Designing a minibinder for a Bdelloidea serine hydrolase domain protein

How does a small protein grip a surface rich in leucine and isoleucine, yet dotted with lysines and exposed backbone? It must cover the nonpolar side chains without leaving the polar groups stranded away from water. That is the problem posed by this serine hydrolase domain-containing protein from Bdelloidea, whose sequence here may represent a single domain.

Target sequence: MLLEKILFPAPNPSHYTLTSHEEHLLWIPSKNYSNETPAIPCMLYSPSHEARAFIIWCHGNGCDIGSMDTTFTALSLRLRVHILAFEYPSYGLLKGITSTPSETSINKHAQCAYSFVRDTLKWPTNRIIIYGHSIGSGAACHLSAEQEVGALILQSPYTSISNLIREKIGVLSSIISSSFWNNYEAMKHIACPTLFIHGERDNLIPSQHSQTLYDSFKSTGNKELVLLPDDDHNSISDPILNINIKPFIDKYFESTTESMPEVRIDPALRQPPTIDSTSNSTPWRLPTLSSVTNASKSMFNSLSGKPKDDKD

Starting binder, 70 residues: MKKFKRIKQKDFDSFGDWFFFRILNLDKEELENFTKEELKQLLEIFSKYGDYSDETFQDKVEEIKDFFDR

Here is the predicted structure of the unmutated complex.
């Protein structure tokens, strides 16, 4: 669809390789969630102390899961949370492996990440937080409307993609599905504590979108709106996020009487899937140099080697 | 979260401005993956909203037509 090819400008080159983030990169099995990849690359960040919640992160436009190393390091430590950021189709290490992202395929990747945290890592659902940034607020709202979660955090969300486009380009609405990520409708089915964060100078997505979602949210007493008078769409810094998110997490997740599960990652998940010659099928094709982008070719050339010289 | 450098280089007054900027910056690799119907839809967008006094719009329209005619 035309809209999907415009909305998802995956970074080129990708902001990570197989070796650039070795301590964070893992591959979660996606057999029931994708027909195009047997595993989804994710970045996992953990605090130095016991985590009180587990954030599943739906990233924004124009980035990938390698773009936010500093942000995830700072937030996981300061908020005392695990962060799992899952990759979108055709982004990062999925470039050249999966087709153009869609609402459905991104939502399935989000569900895959949620099921991994709930079912493999055994985290209590009331301690799972869904984080949606900008375009990623669609998958975050969809997931939070379908699944039991402890909280939802929305940074610079929209009411719906169709409403966002109609505000300035009314005739283009005839080529856009009216149901494409409708967060206003999803809010009707979300019952968890929800935090909205939005810059008041945001011209890309007016802060009225957050106000509208906040006002329509039916779960009384469990919604918080933070409007940042000096920020626009791209200016909200990691310190500003920490200052505004921490009180919300403190309020809903500060209980210290319950120990959280220890997060232990099977070492096999730290490497991309391989072809299993003893299995009945190979759900993952190893890319050849001719079938991958230059960034992907570089990553495969370094699969068994030492990390590259210096980190970026 | 920061956007691509090409997106960050311009203050946009709206999502619509970003949307047109994105379309103007579709490269050849991206256009190779468009169907004829999608290329036709792009041309319709430019017909309704394009600034034809701007040579950049004219150049992009000709590029899209070349892909359509392949």
């Amino acid at each position: 669809m035309l809209l999907e090819k415009i909305l998802f400008p995956a970074p080129n080159p990708s902001h990570y390789t197989l070796t650039s983030h070795e301590e964070h990169l893992l591959w979660i099995p996606s057999k029931n969630y994708s027909n195009e990849t047997p595993a989804i690359p994710c970045m996992l960040y953990s605090p130095s102390h016991e985590a009180r919640a587990f954030i599943i992160w739906c990233h924004g436009n124009g980035c990938d899961i390698g773009s936010m190393d500093t942000t995830f390091t700072a937030l996981s430590l300061r908020l005392r949370v695990h962060i799992l950021a899952f990759e979108y189709p055709s982004y990062g290490l999925l470039k050249g492996i999966t087709s153009t992202p869609s609402e459905t395929s991104i939502n399935k990747h989000a569900q895959c990440a949620y099921s991994f945290v709930r079912d493999t890592l055994k985290w209590p659902t009331n301690r799972i937080i869904i984080y949606g940034h900008s375009i990623g607020s669609g998958a975050a709202c969809h997931l939070s409307a379908e699944q039991e979660v402890g909280a939802l955090i929305l940074q610079s969300p929209y009411t719906s993609i169709s409403n966002l486009i109609r505000e300035k380009i009314g005739v283009l609405s005839s080529i856009i599905s009216s149901s494409f990520w409708n967060n206003y409708e999803a809010m009707k089915h979300i019952a968890c504590p929800t935090l909205f964060i939005h810059g008041e100078r945001d011209n890309l997505i007016p802060s009225q979108h957050s106000q509208t979602l906040y006002d329509s949210f039916k779960s009384t007493g469990n919604k918080e709106l933070v409007l940042l008078p000096d920020d626009d769409h791209n200016s909200i810094s990691d310190p500003i996020l920490n200052i505004n998110i921490k009180p919300f997490i403190d309020k809903y997740f500060e209980s210290t009487t319950e120990s959280m599960p220890e997060v232990r990652i099977d070492p096999a998940l730290r490497q991309p899937p391989t072809i299993d010659s003893t299995s009945n099928s190979t759900p993952w094709r190893l890319p050849t140099l001719s079938s991958v982008t230059n960034a992907s070719k570089s990553m495969f050339n370094s699969l068994s080697g030492k990390p590259k010289d210096d980190k970026d | 979260m920061k956007k691509f450098k090409r997106i960050k280089q311009k203050d946009f007054d709206s999502f619509g401005d970003w949307f047109f900027f994105r379309i103007l910056n579709l490269d050849k690799e991206e256009l190779e993956n468009f169907t004829k119907e999608e290329l036709k839809q792009l041309l319709e967008i430019f017909s309704k909203y394009g600034d034809y006094s701007d040579e950049t719009f004219q150049d992009k329209v000709e590029e899209i037509k070349d892909f359509f005619d392949r």

All structures and changes in binding described here are computed, and none has been checked by experiment. Edits are always made to the binder. Each variant is compared with the parent sequence, the best design up to that point.

What happens with F15L, R22I and F34H? F15 rests on target L164, I165 and L204. R22 hydrogen-bonds to the backbone of target K5 and I6 and lies against I6 and P9, while F34 touches target L2 and K5.

Prediction: The variant is strongly disfavored by the calculation and has no reliable pose. Isoleucine cannot make arginine's side-chain hydrogen bonds, and the other edits reduce nonpolar surface, so any of them could contribute.

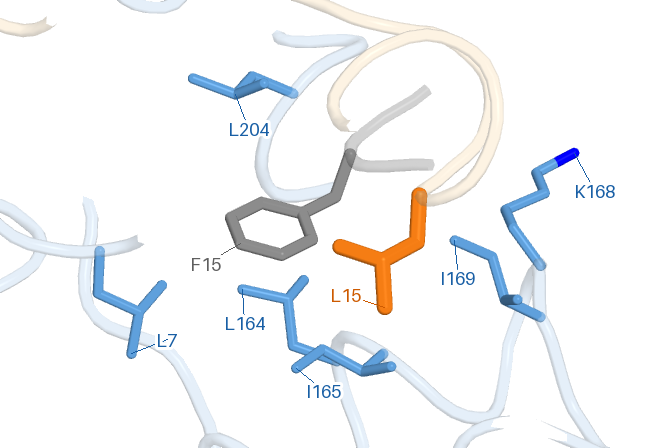
F15L laid onto the parent's pose near target L164, I165 and L204, with the old side chain gray, the new one orange and target residues blue. Throughout, dashed lines are the polar contacts of just the one model drawn; the text counts only contacts that most of the models share.

How does the binder respond to F12L, S14L and R22F? F12 grazes target N203, S14 meets target K168, and R22 bonds to the target backbone.

Prediction: The calculation strongly disfavors this set, and the binder's placement becomes uncertain. Losing R22's hydrogen bonds is again a plausible cause, though not an isolated one.

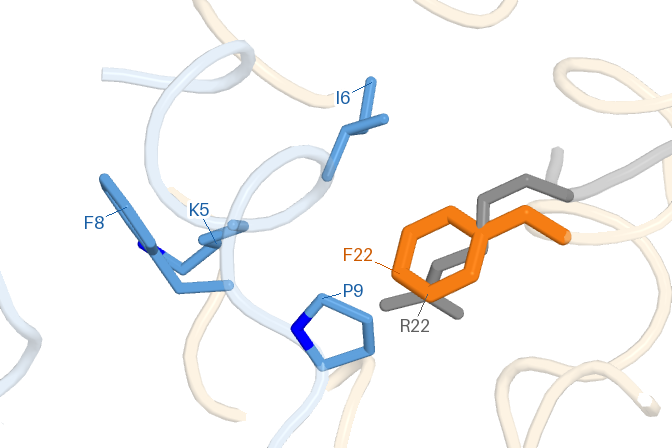
R22F beside target K5, I6, F8 and P9.

What about W18R with F34K? W18, in the binder's first helix, covers target L7, P9 and L204, and F34 lies in a loop against target L2 and K5.

Prediction: This pair is heavily disfavored, with no dependable binding geometry. Positive charges probably make poor replacements for rings on a largely nonpolar surface, especially near target K5.

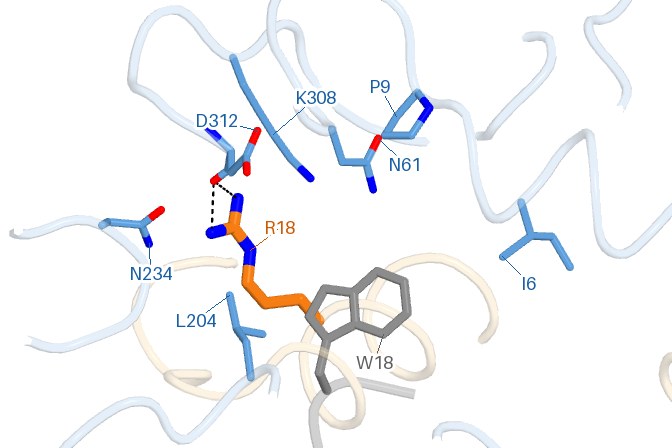
W18R with target I6, P9, N61 and L204 among the residues drawn.

How do F34M and Y49S fare? F34 contacts target L2 and K5, while Y49, in the third helix, contacts target I169 and V171.

Prediction: The variant is neither favored nor disfavored, and the parent stays. M34 keeps the same partners, whereas S49 makes no lasting contact. A flexible nonpolar chain seems adequate at 34, and the ring at 49 appears dispensable here.

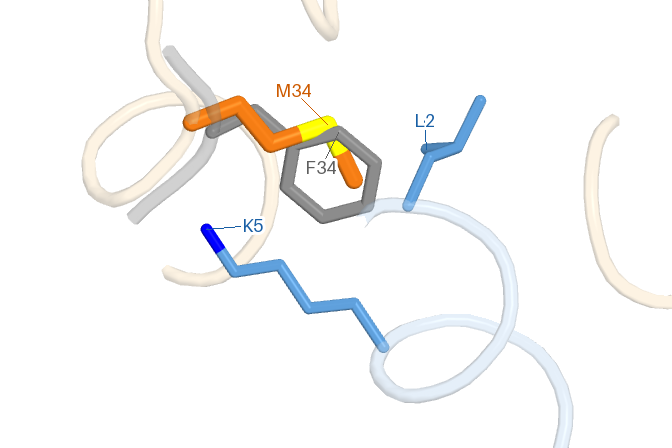
F34M next to target L2 and K5.

What follows from I7T and L42F? I7 has no persistent target contact, and L42, in the third helix, sits against target L2.

Prediction: The calculation comes out strongly against the pair and yields no trustworthy pose. Phenylalanine may be too bulky at 42, or threonine may disturb the binder's own packing.

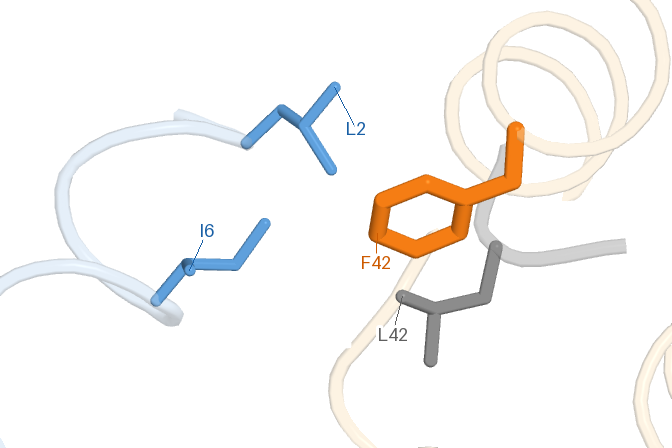
L42F near target L2 and I6.

And if L42F is paired with E38D? L42 touches target L2. E38 hydrogen-bonds to the backbone of target M1 and L2, lies against L2 and K5, and forms a salt bridge with K5.

Prediction: This variant is also strongly disfavored. The pose shifts, and F42 only brushes L2. D38 keeps the salt bridge and the bond to L2 but loses the bond to M1, while binder Q41 gains a bond to the L2 backbone. A shorter acid and a larger ring may both fit the start of the target chain poorly.

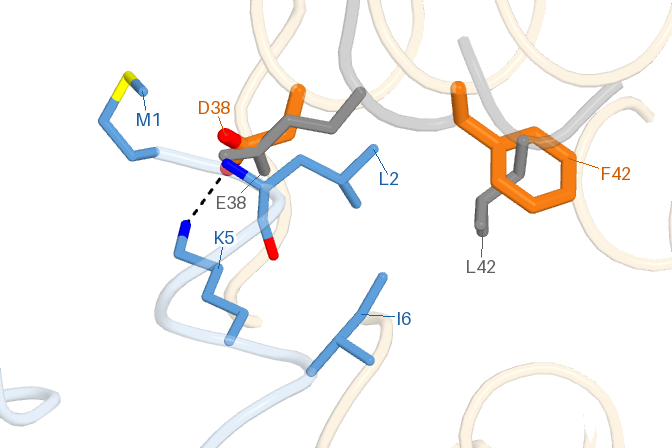
E38D and L42F around target M1, L2, K5 and I6.

What do S14Y, F15A and N33Q do? S14 touches target K168, F15 covers target L164, I165 and L204, and N33 makes a backbone hydrogen bond with target K5.

Prediction: They are disfavored by a wide margin. Q33 retains the bond, but neither Y14 nor A15 holds a target contact. In the shifted pose, binder W18 reaches target L164 and I165, and binder F19 trades target L3 for I176. These adjustments probably cannot replace the ring at 15.

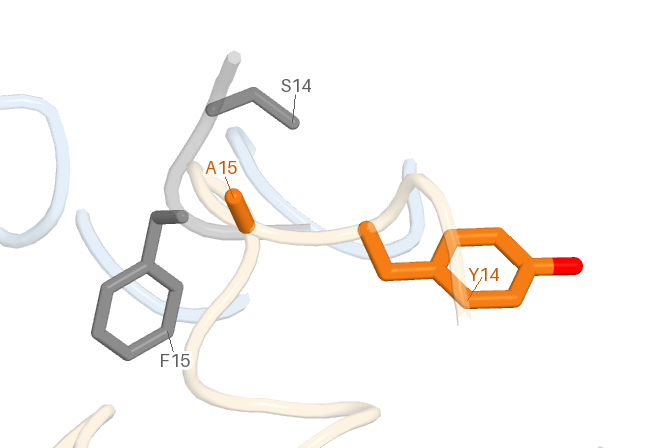
F15A and S14Y, with the old binder laid onto the new pose and no target residue close enough to draw.

What is the effect of R22N and L42P? R22 bonds to the backbone of target K5 and I6, and L42 meets target L2.

Prediction: The calculation strongly disfavors the variant and cannot place it with confidence. Asparagine is likely too short to reproduce arginine's bonds, and proline may disrupt the third helix.

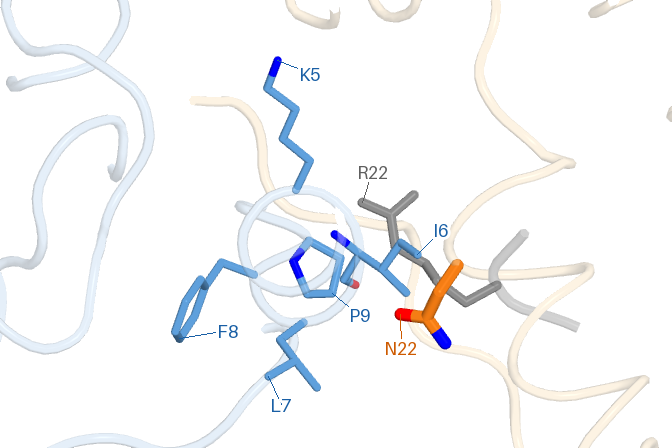
R22N laid onto the parent's pose beside target K5 through P9.

How do M1E, K3Q and F20W compare? None of these binder positions has a steady contact with the target.

Prediction: The calculation shows no real preference, so the parent is kept. The new side chains also stay clear of the target, which may explain the tolerance, although the pose shifts and binder E38 now rests against target M1.

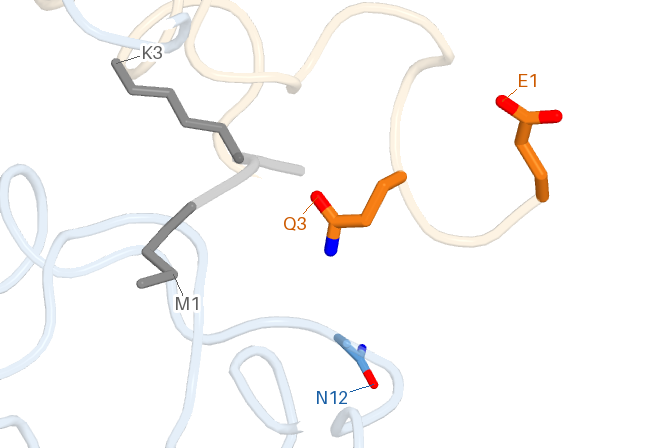
M1E and K3Q near target N12, with the old binder laid onto the new pose.

What comes of L26F with F34M? L26 is a loop residue with no lasting target contact, and F34 touches target L2 and K5.

Prediction: The pair is favored by the calculation and becomes the parent sequence. F26 reaches target L2, K5 and I6, while M34 keeps L2 and K5. As the pose shifts, binder F15 gains target K168, W18 gains I6, E38 gains M1, and F19 loses L3. The added nonpolar coverage from F26 is the likeliest reason, though that edit is never tested alone.

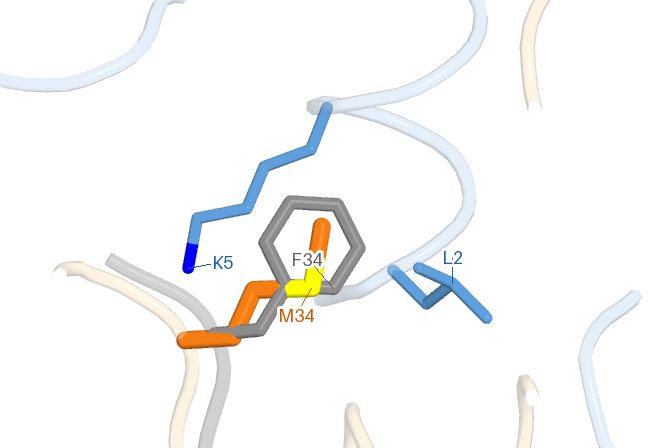
F34M against target L2 and K5.

How does this parent take W18F, E38R and Y49V? W18 covers target I6, L7, P9 and L204. E38 bonds to the target M1 backbone and pairs with K5, and Y49 now touches target L172.

Prediction: The set is sharply disfavored, leaving no credible pose. Reversing the charge opposite K5 probably introduces repulsion, and the smaller side chains may add to the cost.

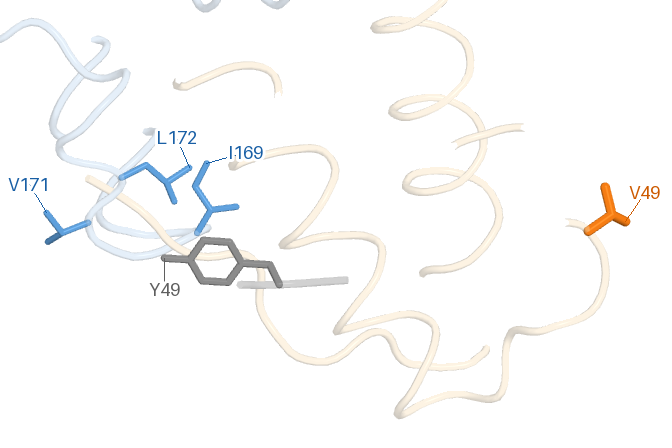
Y49V laid onto the parent's pose near target I169, V171 and L172.

What about F19L, F26V and E38F? F19 lies against target I6, I169 and L172, F26 against target L2, K5 and I6, and E38 supplies the salt bridge to K5.

Prediction: The calculation strongly disfavors these edits, and no pose is well supported. Removing two rings and the acid together probably sacrifices both packing and polar anchoring.

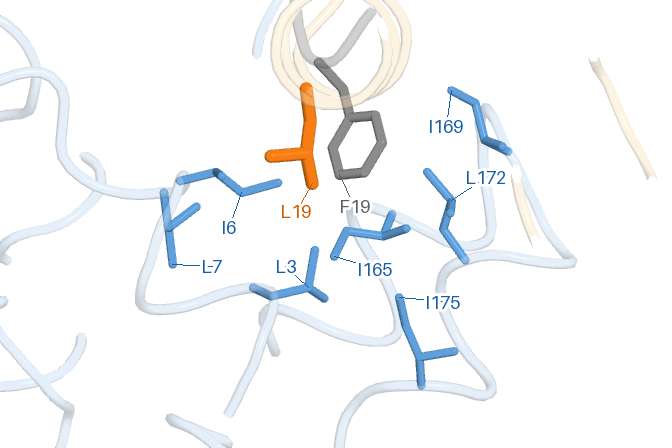
F19L among target residues including I6, I169 and L172.

What happens with W18F and Y49A? W18 spans target I6, L7, P9 and L204, and Y49 meets target L172.

Prediction: The variant is disfavored. F18 keeps I6 and P9 but loses L7 and L204, while A49 still touches L172. The pose shifts: binder F15 and K48 gain target L7 and L172 respectively, but binder F19, F20 and N33 each lose a contact. Since a small residue at 49 was tolerated earlier, the smaller ring at 18 is the likelier cause.

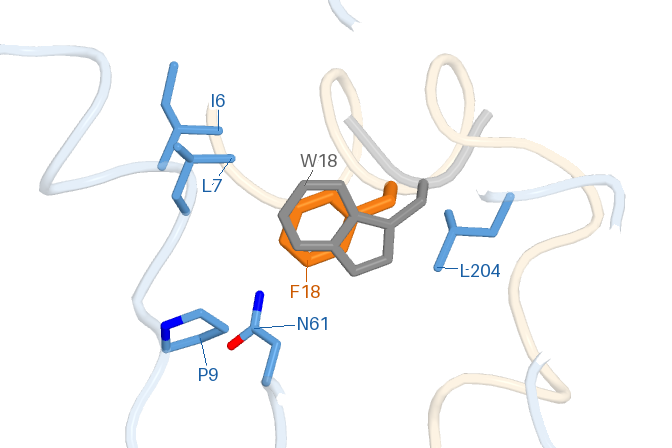
W18F near target I6, L7, P9 and L204.

How do D11E, D13G and F57V perform? D11, in a loop, and F57, in the fourth helix, have no steady target contact, and D13 just skims target N203.

Prediction: The calculation favors this variant, which becomes the parent sequence. The edited positions engage the target no more than before, and binder M1 gains a contact with target I169. The contacts do not clearly explain the gain, which might come from a change in the binder's own conformation.

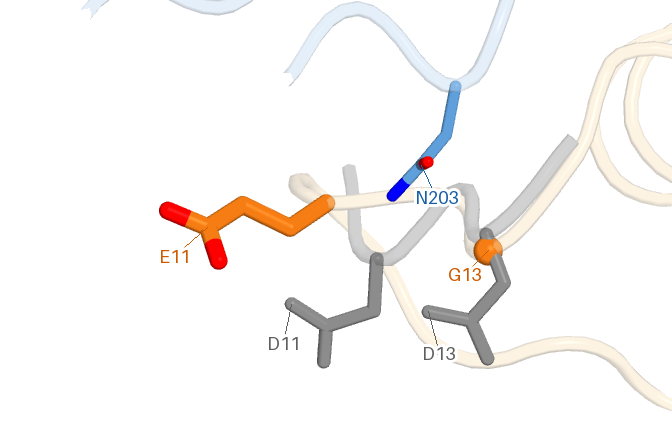
D13G and D11E near target N203.

What results from F20L, L42A and Q58R? F20 touches target I169, L42 touches target L2, and Q58 has no persistent target contact.

Prediction: This combination is disfavored. L20 keeps I169, A42 scarcely reaches L2, and R58 makes no steady contact. Binder F15 and F19 pick up nonpolar contacts, but binder N33 loses its backbone bond with target K5. A looser hold around L2 and K5 may be responsible.

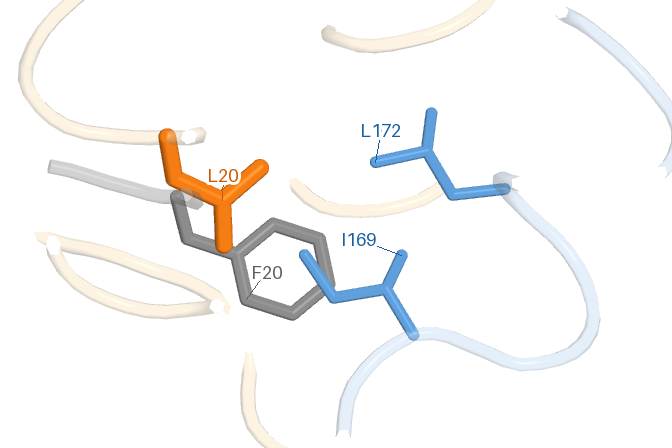
F20L beside target I169 and L172.

The best design overall carries D11E, D13G, L26F, F34M and F57V. The calculation favors it greatly over the start, and its interface is predicted with confidence.

Final binder: MKKFKRIKQKEFGSFGDWFFFRILNFDKEELENMTKEELKQLLEIFSKYGDYSDETVQDKVEEIKDFFDR

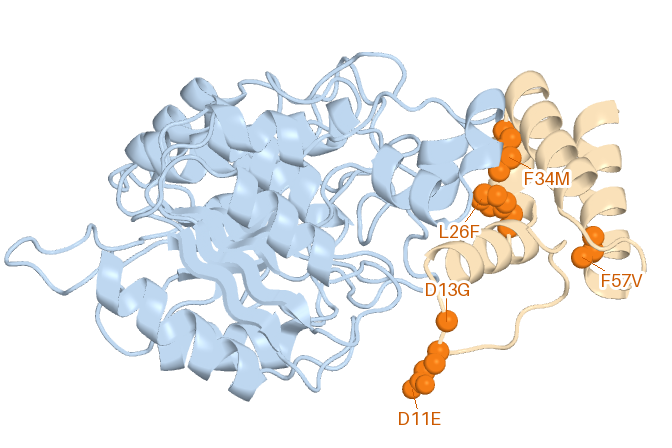
The final complex, with the target pale blue, the binder pale orange and side chains that differ from the start shown as orange spheres.

What does this target want from a binder? The predictions favor large aromatic side chains over its nonpolar surface: binder F15 on target L164 and I165, W18 on I6 and L7, F19 on I6, I169 and L172, and F26 on K5 and I6. Around target L2, they favor leucine at binder position 42 and accept methionine or phenylalanine at 34. Binder I45 and Y49 extend the coverage to target L172 and its neighbors, though 49 seems less demanding.

The predictions also favor long polar side chains at two places: binder R22 to reach the backbone of target K5 and I6, and binder E38 to meet the M1 backbone and the charge of K5. Because every variant combines edits, these preferences are inferences. The predictions advise against shrinking the central rings, placing positive charge at 18, 34 or 38, replacing R22 or E38, and putting a ring, proline or alanine at 42.